Q: The starting design is a nanobody against a DUF3168 domain-containing protein from an unclassified Gemmatimonadota bacterium.

Target: MFTVWSRKDVSHFSGVLPTAVDSVWRIVPIAFQSLHFPGAPSVYPDERVYLTPYLKIEQRLYEGEPNSLYLNCGFTSVGEPAADVYRVTFAMIARLLPHSAGGTEVDIVVDGTAQNMVERQAPVRCTGTGKLETAVFQILQDSLRVHH

Nanobody: QVQLVESGGGSVQAGGSLRLSCVASGDTSSLGIFGWFRQAPGKEREGVAALSKLLGRTYYADSVKGRFTVSLDNAKNTVYLQMNSLKPEDTALYYCAASLLALIDEIREDLFDYWGQGTQVTVSA

Predicted structure:
């Protein structure tokens, strides 16, 4: 299973919760909803995977913030972050694996592309900066109240 | 740059079978998803089938489920669409498409980055 996530063009966040997989599984959609992702995620129960709907961003993911805070799509030919200039399409993918001592490993991936619509150049891959991935994990942590 | 070239279209009587092929060339190592779309005269292009390399998942439109099979030969960079039990309503121009994305939740045209020129499939009553 780790070989599926080891594609060089896909960034990873991985964290461990001391809570059982079934309990974590039930709250992952709430974490996405808390980040204002529209729609319900697609569910792949055999693989223990959630996929958010793919968003096509013409302007900004969040009002008042540049997309490059959240997405790394490389740079334009004049040195601008491509996430702030190109049309971006992305989603988040979360996978849960059993971890030792009855815990859960949570793998979170931003999967996206960006394309220069003015010059119609080939699209480029986007990865997460870690901010969205960390926010998902923090919401899971907070929701489960796993501290003593 | 990626190029997609479809082949295998043609005419067949209802109940027959066809196998479409799509050869990908260029920087194909970055492609995560292959798909088949079709457009009948006077209609919008619609998703038919797709395959994601991540998780090895295949996807089908309800209208073709059970009759069509998508598969990939990685060694040849060739994706196939096996079409069985063909019906006149399957008549369309069939397009191969590919995406840099790793996984999809539906066969949505705007998720695909590269497109072939299409191959005609005609099914007579």
């Amino acid at each position: 299973m780790f070989t599926v996530w080891s594609r060089k063009d896909v960034s990873h966040f991985s964290g461990v919760l001391p809570t059982a997989v079934d309990s974590v599984w039930r709250i992952v959609p709430i974490a996405f909803q808390s980040l204002h992702f529209p729609g319900a995620p697609s569910v792949y129960p055999d693989e223990r995977v959630y996929l958010t709907p793919y968003l096509k961003i013409e302007q900004r993911l969040y009002e008042g913030e540049p997309n490059s805070l959240y997405l790394n799509c490389g740079f334009t030919s004049v040195g601008e972050p491509a996430a702030d200039v190109y049309r971006v399409t992305f989603a988040m993918i979360a996978r849960l694996l059993p971890h030792s001592a009855g815990g859960t490993e949570v793998d979170i991936v931003v999967d996206g592309t960006a394309q220069n619509m003015v010059e119609r150049q080939a699209p480029v891959r986007c990865t997460g900066t870690g901010k969205l991935e960390t926010a998902v994990f923090q919401i899971l942590q907070d929701s489960l109240r796993v501290h003593h | 740059q990626v190029q997609l070239v479809e082949s295998g279209g043609g005419s067949v009587q209802a109940g027959g079978s066809l196998r479409l092929s799509c050869v990908a060339s260029g920087d194909t190592s970055s492609l995560g998803i292959f798909g088949w779309f079709r457009q009948a005269p006077g209609k919008e292009r619609e998703g038919v089938a797709a395959l994601s390399k991540l998780l090895g998942r295949t996807y089908y439109a309800d209208s073709v489920k059970g009759r069509f099979t998508v598969s990939l030969d990685n060694a040849k960079n060739t994706v196939y669409l096996q079409m069985n039990s063909l019906k006149p309503e399957d008549t369309a121009l069939y397009y191969c498409a590919a995406s840099l994305l790793a996984l999809i939740d539906e066969i949505r045209e705007d998720l695909f980055d590269y497109w072939g020129q299409g191959t005609q499939v005609t099914v007579s009553a």

How does it sit?

A: All structures and outcomes here are predictions, untested by experiment. Numbering runs sequentially along each chain, without an antibody scheme. The binder's CDR3 loop lies across the target's strands: L101, L103 and L111 meet target Y54, L100 rests on target T113 and P123, and D110 forms a salt bridge with target K56. In CDR2, L54 touches target V4, while R57 and Y59 contact target Y44, and R57 also pairs with target E47. This design is the first template, the running best against which edits are compared.

Q: What does Y to L at position 114 do?

A: Predicted affinity stays about the same. This CDR3 tyrosine rests on target P123, and leucine makes no lasting contact. Binder L100 and D105 pick up contacts elsewhere, so the ring may be dispensable or its loss offset. The template is unchanged.

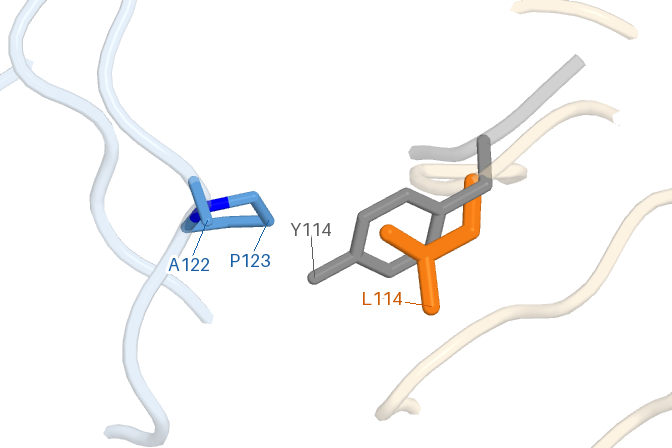
Y to L at position 114 near target A122 and P123, with the old side chain gray, the new one orange and target residues blue. Only one of the repeated predictions is pictured each time, with dashes for its possible hydrogen bonds; the description keeps to bonds found in a majority of the models.

Q: And L to G at position 101 with L to K at position 111, both in CDR3?

A: Predicted affinity falls sharply, and the pair is dropped. Both leucines lie against target Y54, with L101 also covering target D111, G112 and T113. The variant has no reliable placement. Losing hydrophobic cover is a plausible cause, though neither edit can be blamed alone.

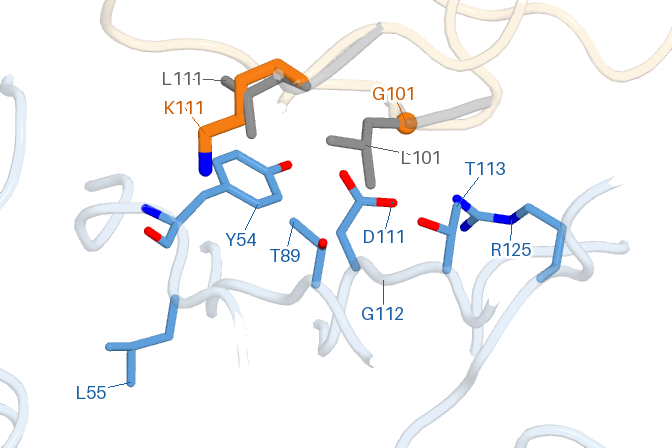
L to G at position 101 and L to K at position 111, overlaid on the earlier pose near target Y54, D111 and T113.

Q: What about D to Y at position 113?

A: It is expected to enhance affinity. In this CDR3 position aspartate touches only target P123. Tyrosine also reaches target Q115, Q121 and A122 and hydrogen bonds to the Q121 backbone, while binder Y114 leaves P123. A broad ring probably suits this uncharged patch better than a short acid. This becomes the template.

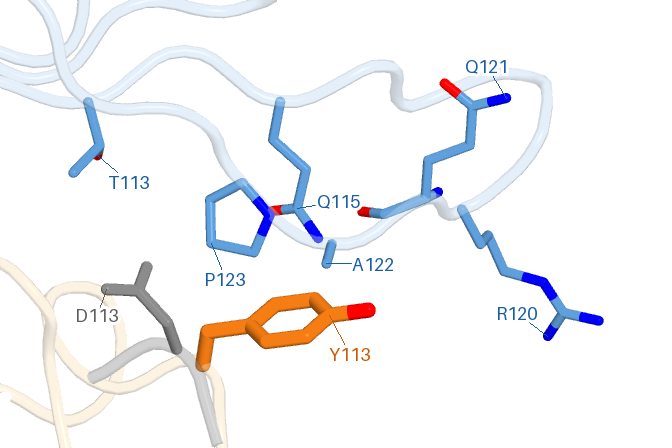
D to Y at position 113 beside target Q115, Q121, A122 and P123.

Q: How does A to Q at position 102 fare?

A: Predicted affinity hardly moves, so alanine stays. Glutamine trades contact with target V4 for contact with target D111, and binder D105 engages target S42. Both residues hydrogen bond to D111 through their backbone, which may explain this CDR3 position's tolerance.

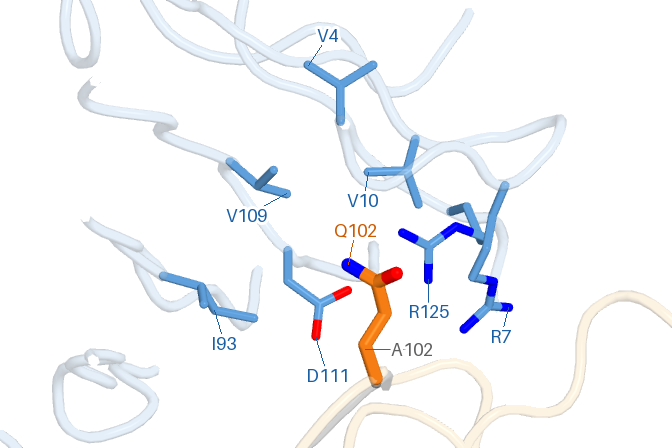
A to Q at position 102 near target V4, R7 and D111.

Q: Suppose the edit is Y to M at position 113?

A: Predicted affinity is lower. Methionine touches target T113 and P123 but gives up target Q115, Q121 and A122, along with the hydrogen bond. A flexible chain seems a poor substitute for the flat ring, and tyrosine remains.

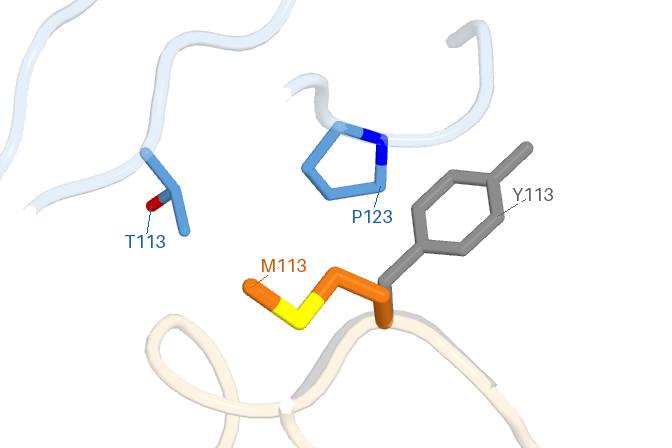
Y to M at position 113 near target T113 and P123, with the old binder overlaid on the new pose.

Q: What comes of L to T at position 54 with Y to E at position 59?

A: Predicted affinity is about level, and neither CDR2 edit is kept. Leucine touches target T3 and V4, whereas threonine touches F2 and V4. Glutamate loses the tyrosine's hydrogen bond to target Y44. Either both edits are mild or their effects cancel.

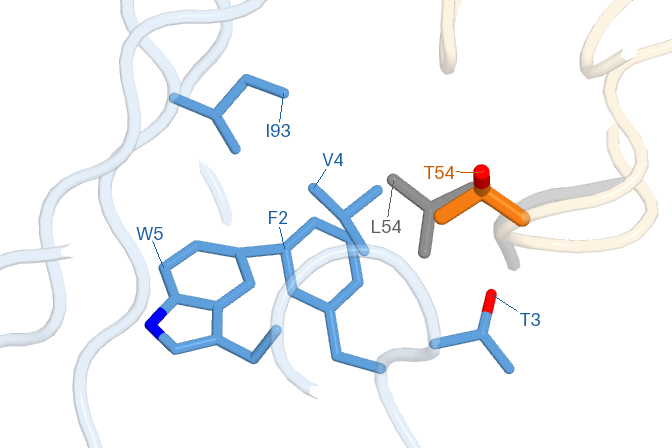
L to T at position 54 beside target F2, T3 and V4.

Q: And D to P at position 105?

A: That is expected to reduce affinity, so aspartate stays. Both residues touch target L51, but hydrogen bonds disappear elsewhere: binder Y59 to target Y44, binder L100 to target R125, and binder R108 to target Y54. Proline restricts the backbone and lacks an amide hydrogen, so it may distort CDR3.

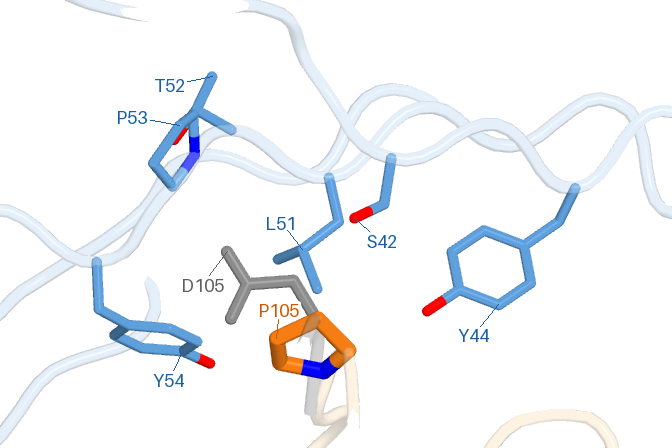
D to P at position 105 near target S42, Y44 and L51.

Q: What happens with Y to L at position 113?

A: Predicted affinity falls steeply, and the edit is discarded. Like methionine, leucine touches only target T113 and P123. Binder Y114 returns to P123, but binder L55 leaves target V49 and binder D110 loses its salt bridge to target K56. Hydrophobicity alone apparently cannot replace the ring.

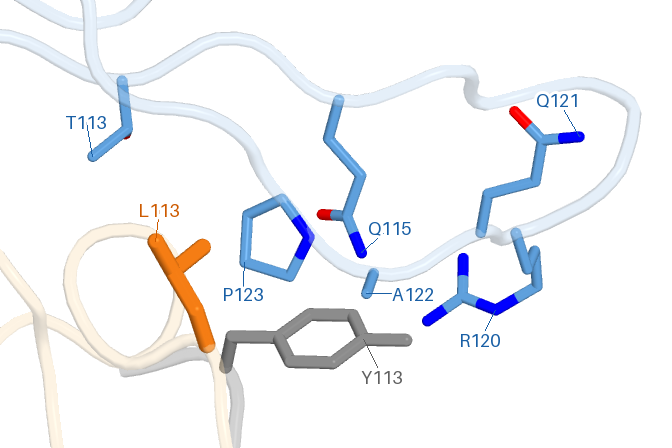
Y to L at position 113 beside target T113, Q115, Q121 and P123.

Q: How about I to S at position 33 with L to M at position 54?

A: Predicted affinity rises, and both edits enter the template. Position 33, in CDR1, has no stable target contact either way. Methionine keeps target V4, leaves T3 and adds F2, W5 and I93. Binder S30 gains a hydrogen bond to target R7, and binder D105 bonds to target S42 and Y44 as binder I104 releases Y44. The added hydrophobic contact may help, but serine could contribute indirectly.

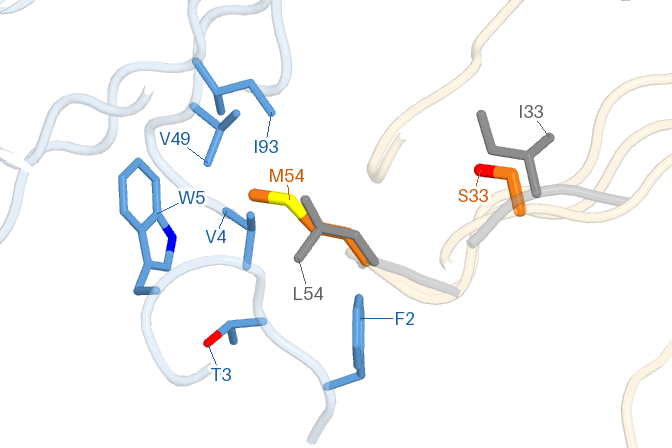
L to M at position 54 and I to S at position 33, with target F2, V4, W5 and I93.

Q: On this template, what does A to Q at position 102 do?

A: Again, predicted affinity is essentially unchanged. Glutamine exchanges target V4 for D111 and preserves the backbone hydrogen bond, while binder S30 loses its bond to target R7. Alanine is retained.

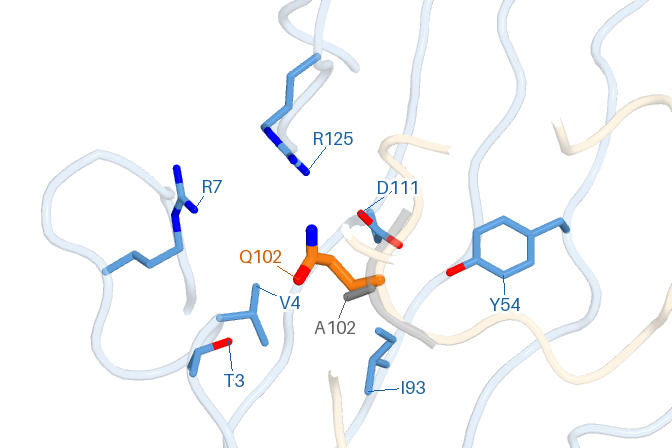
A to Q at position 102 among target V4, I93 and D111.

Q: And L to R at position 101?

A: Predicted affinity falls, so leucine stays. Arginine holds on to target Y54 but loses D111, G112 and T113, and no salt bridge to D111 appears. Binder S30, K53 and M54 also shed contacts. The site seems to prefer a compact nonpolar side chain.

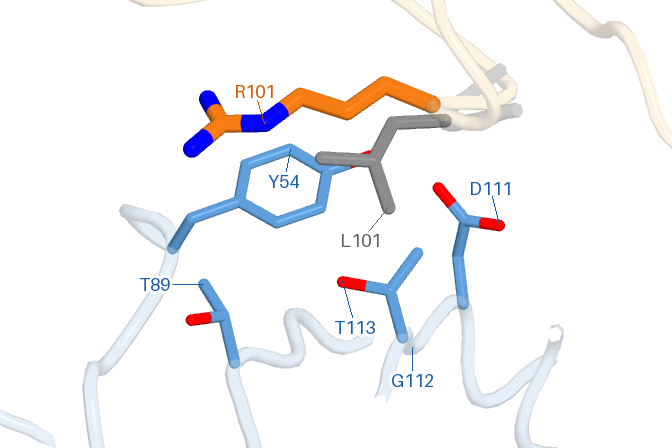
L to R at position 101 near target Y54, D111, G112 and T113.

Q: What about R to K at position 57 with L to I at position 111?

A: The pair is expected to reduce affinity and is set aside. Lysine keeps arginine's contact with target Y44 and its salt bridge to target E47. Isoleucine loses leucine's contact with target Y54, and hydrogen bonds from binder D105 and R108 go too. That suggests position 111, though this trial cannot separate the edits.

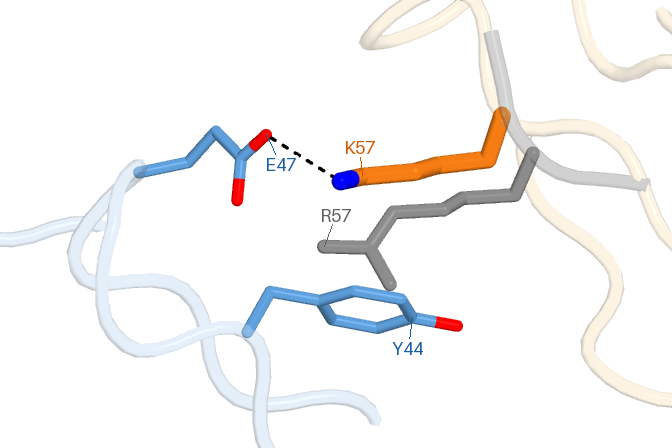
R to K at position 57 beside target Y44 and E47.

Q: How does L to K at position 103 turn out?

A: Predicted affinity is far lower, and leucine remains. It sits in CDR3 against target Y44 and L51, its backbone bonded to target Y54. With lysine, no dependable binding arrangement emerges, probably because burying a charge among those side chains is costly.

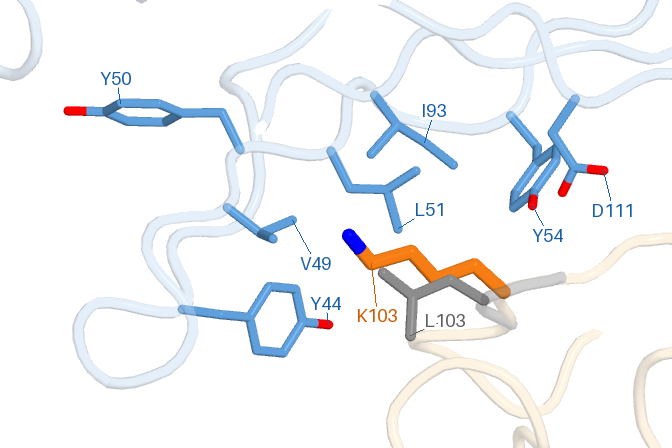
L to K at position 103 among target Y44, L51, Y54 and I93.

Q: And L to V at position 111?

A: Predicted affinity falls a long way, so the template stands. Valine loses leucine's contact with target Y54. Binder L100 gains target V124, but binder D105 and R108 lose their hydrogen bonds to target Y44 and Y54, respectively. Valine and isoleucine both branch close to the backbone, so leucine's shape and reach probably matter here.

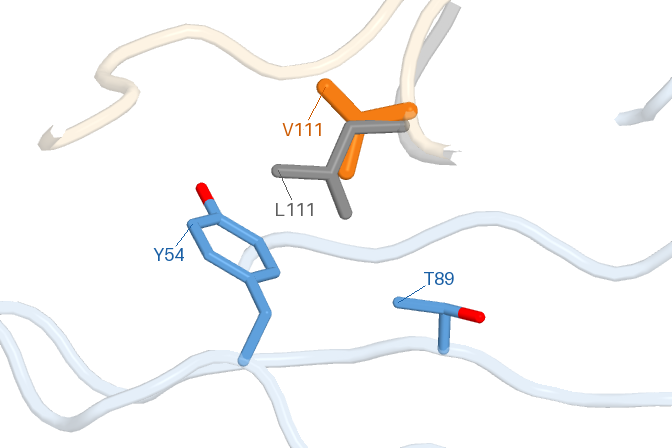
L to V at position 111 near target Y54 and T89.

Q: What does M to V at position 54 do?

A: Predicted affinity is higher, and valine joins the template. It gives up target F2, W5 and I93, keeps V4, touches R7 and forms backbone hydrogen bonding with T3. Binder L55 and R57 now reach target F2, although S30, K53 and L55 lose other contacts. Valine favors an extended backbone, which may help CDR2 pair with the target's N-terminal segment.

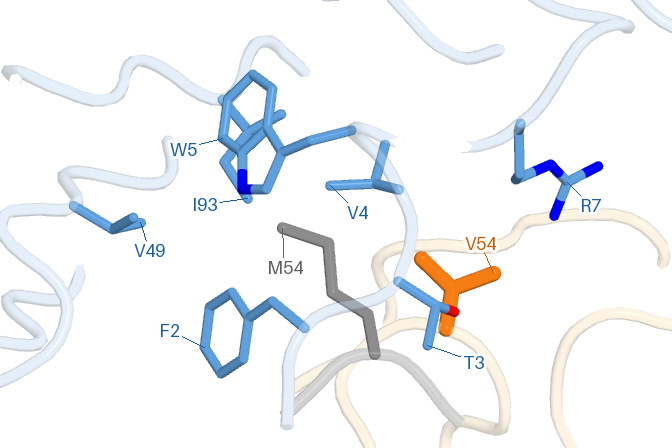
M to V at position 54 beside target F2, T3, V4 and R7.

Q: How about L to F at position 100 with Y to F at position 113?

A: Predicted affinity holds roughly steady, and neither is adopted. F100 keeps leucine's contacts and adds packing against target R125. F113 loses the hydrogen bond to target Q121 and touches only target T113 and P123. Binder L103 and R108 gain contacts, while R57 loses its salt bridge. Methionine and leucine at 113 touch those same residues yet fare worse, so its contacts alone don't explain this. The ring may suffice, or F100 may compensate.

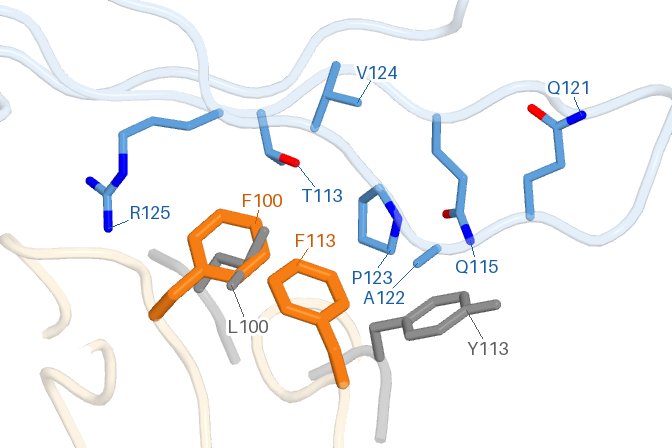
L to F at position 100 and Y to F at position 113 near target T113, Q121, P123 and R125.

Q: And L to E at position 101?

A: It is expected to reduce affinity greatly, so leucine is kept. Glutamate retains target Y54 but loses G112 and T113, and binder L100, L103 and I104 each lose contact too. Both charges fare poorly here, and the acid may also be repelled by nearby target D111.

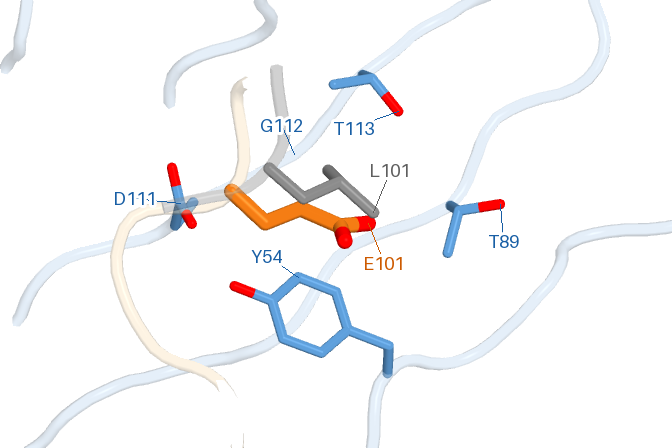
L to E at position 101 near target Y54, D111 and T113.

Q: What about S to A at position 30?

A: Predicted affinity shows no clear change, and serine stays. Its backbone hydrogen bond from CDR1 to target R125 disappears, as does the bond from binder Y113 to target Q121. Neither appears essential.

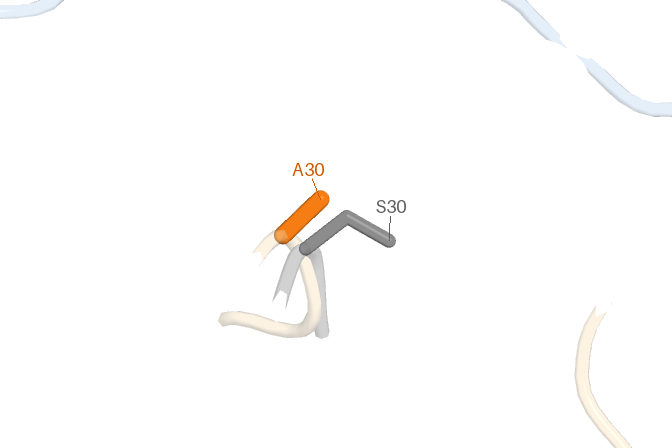
S to A at position 30, with no target residue close enough to be drawn.

Q: Which design is best overall?

A: The template carrying I to S at position 33, L to V at position 54 and D to Y at position 113. Its predicted affinity is far higher than the starting design's, and its interface is modelled with confidence.

Final design: QVQLVESGGGSVQAGGSLRLSCVASGDTSSLGSFGWFRQAPGKEREGVAALSKVLGRTYYADSVKGRFTVSLDNAKNTVYLQMNSLKPEDTALYYCAASLLALIDEIREDLFYYWGQGTQVTVSA

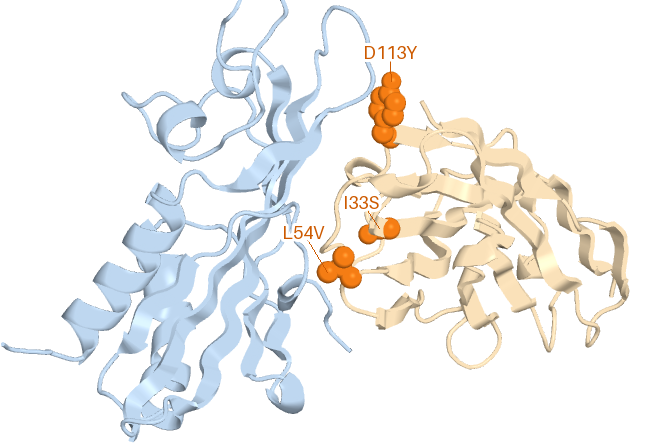
The final complex, with the target pale blue, the binder pale orange and side chains that differ from the start as orange spheres.

Q: What does this target want from a binder?

A: The predictions favor a hydrophobic CDR3 core around target Y54, with leucine at binder positions 101, 103 and 111. At 113 they favor an aromatic ring by target P123, with tyrosine the best supported. At 54 they favor valine, whose backbone pairs with target T3. Polar contacts frame this core: binder D105 with target S42 and Y44, R57 with target E47, and D110 with target K56, though the trials do not isolate the value of those salt bridges. Positions 30, 102 and 114 tolerate the edits tried. The predictions argue against a charge at 101 or 103, a shorter side chain at 111, proline at 105, and methionine or leucine at 113.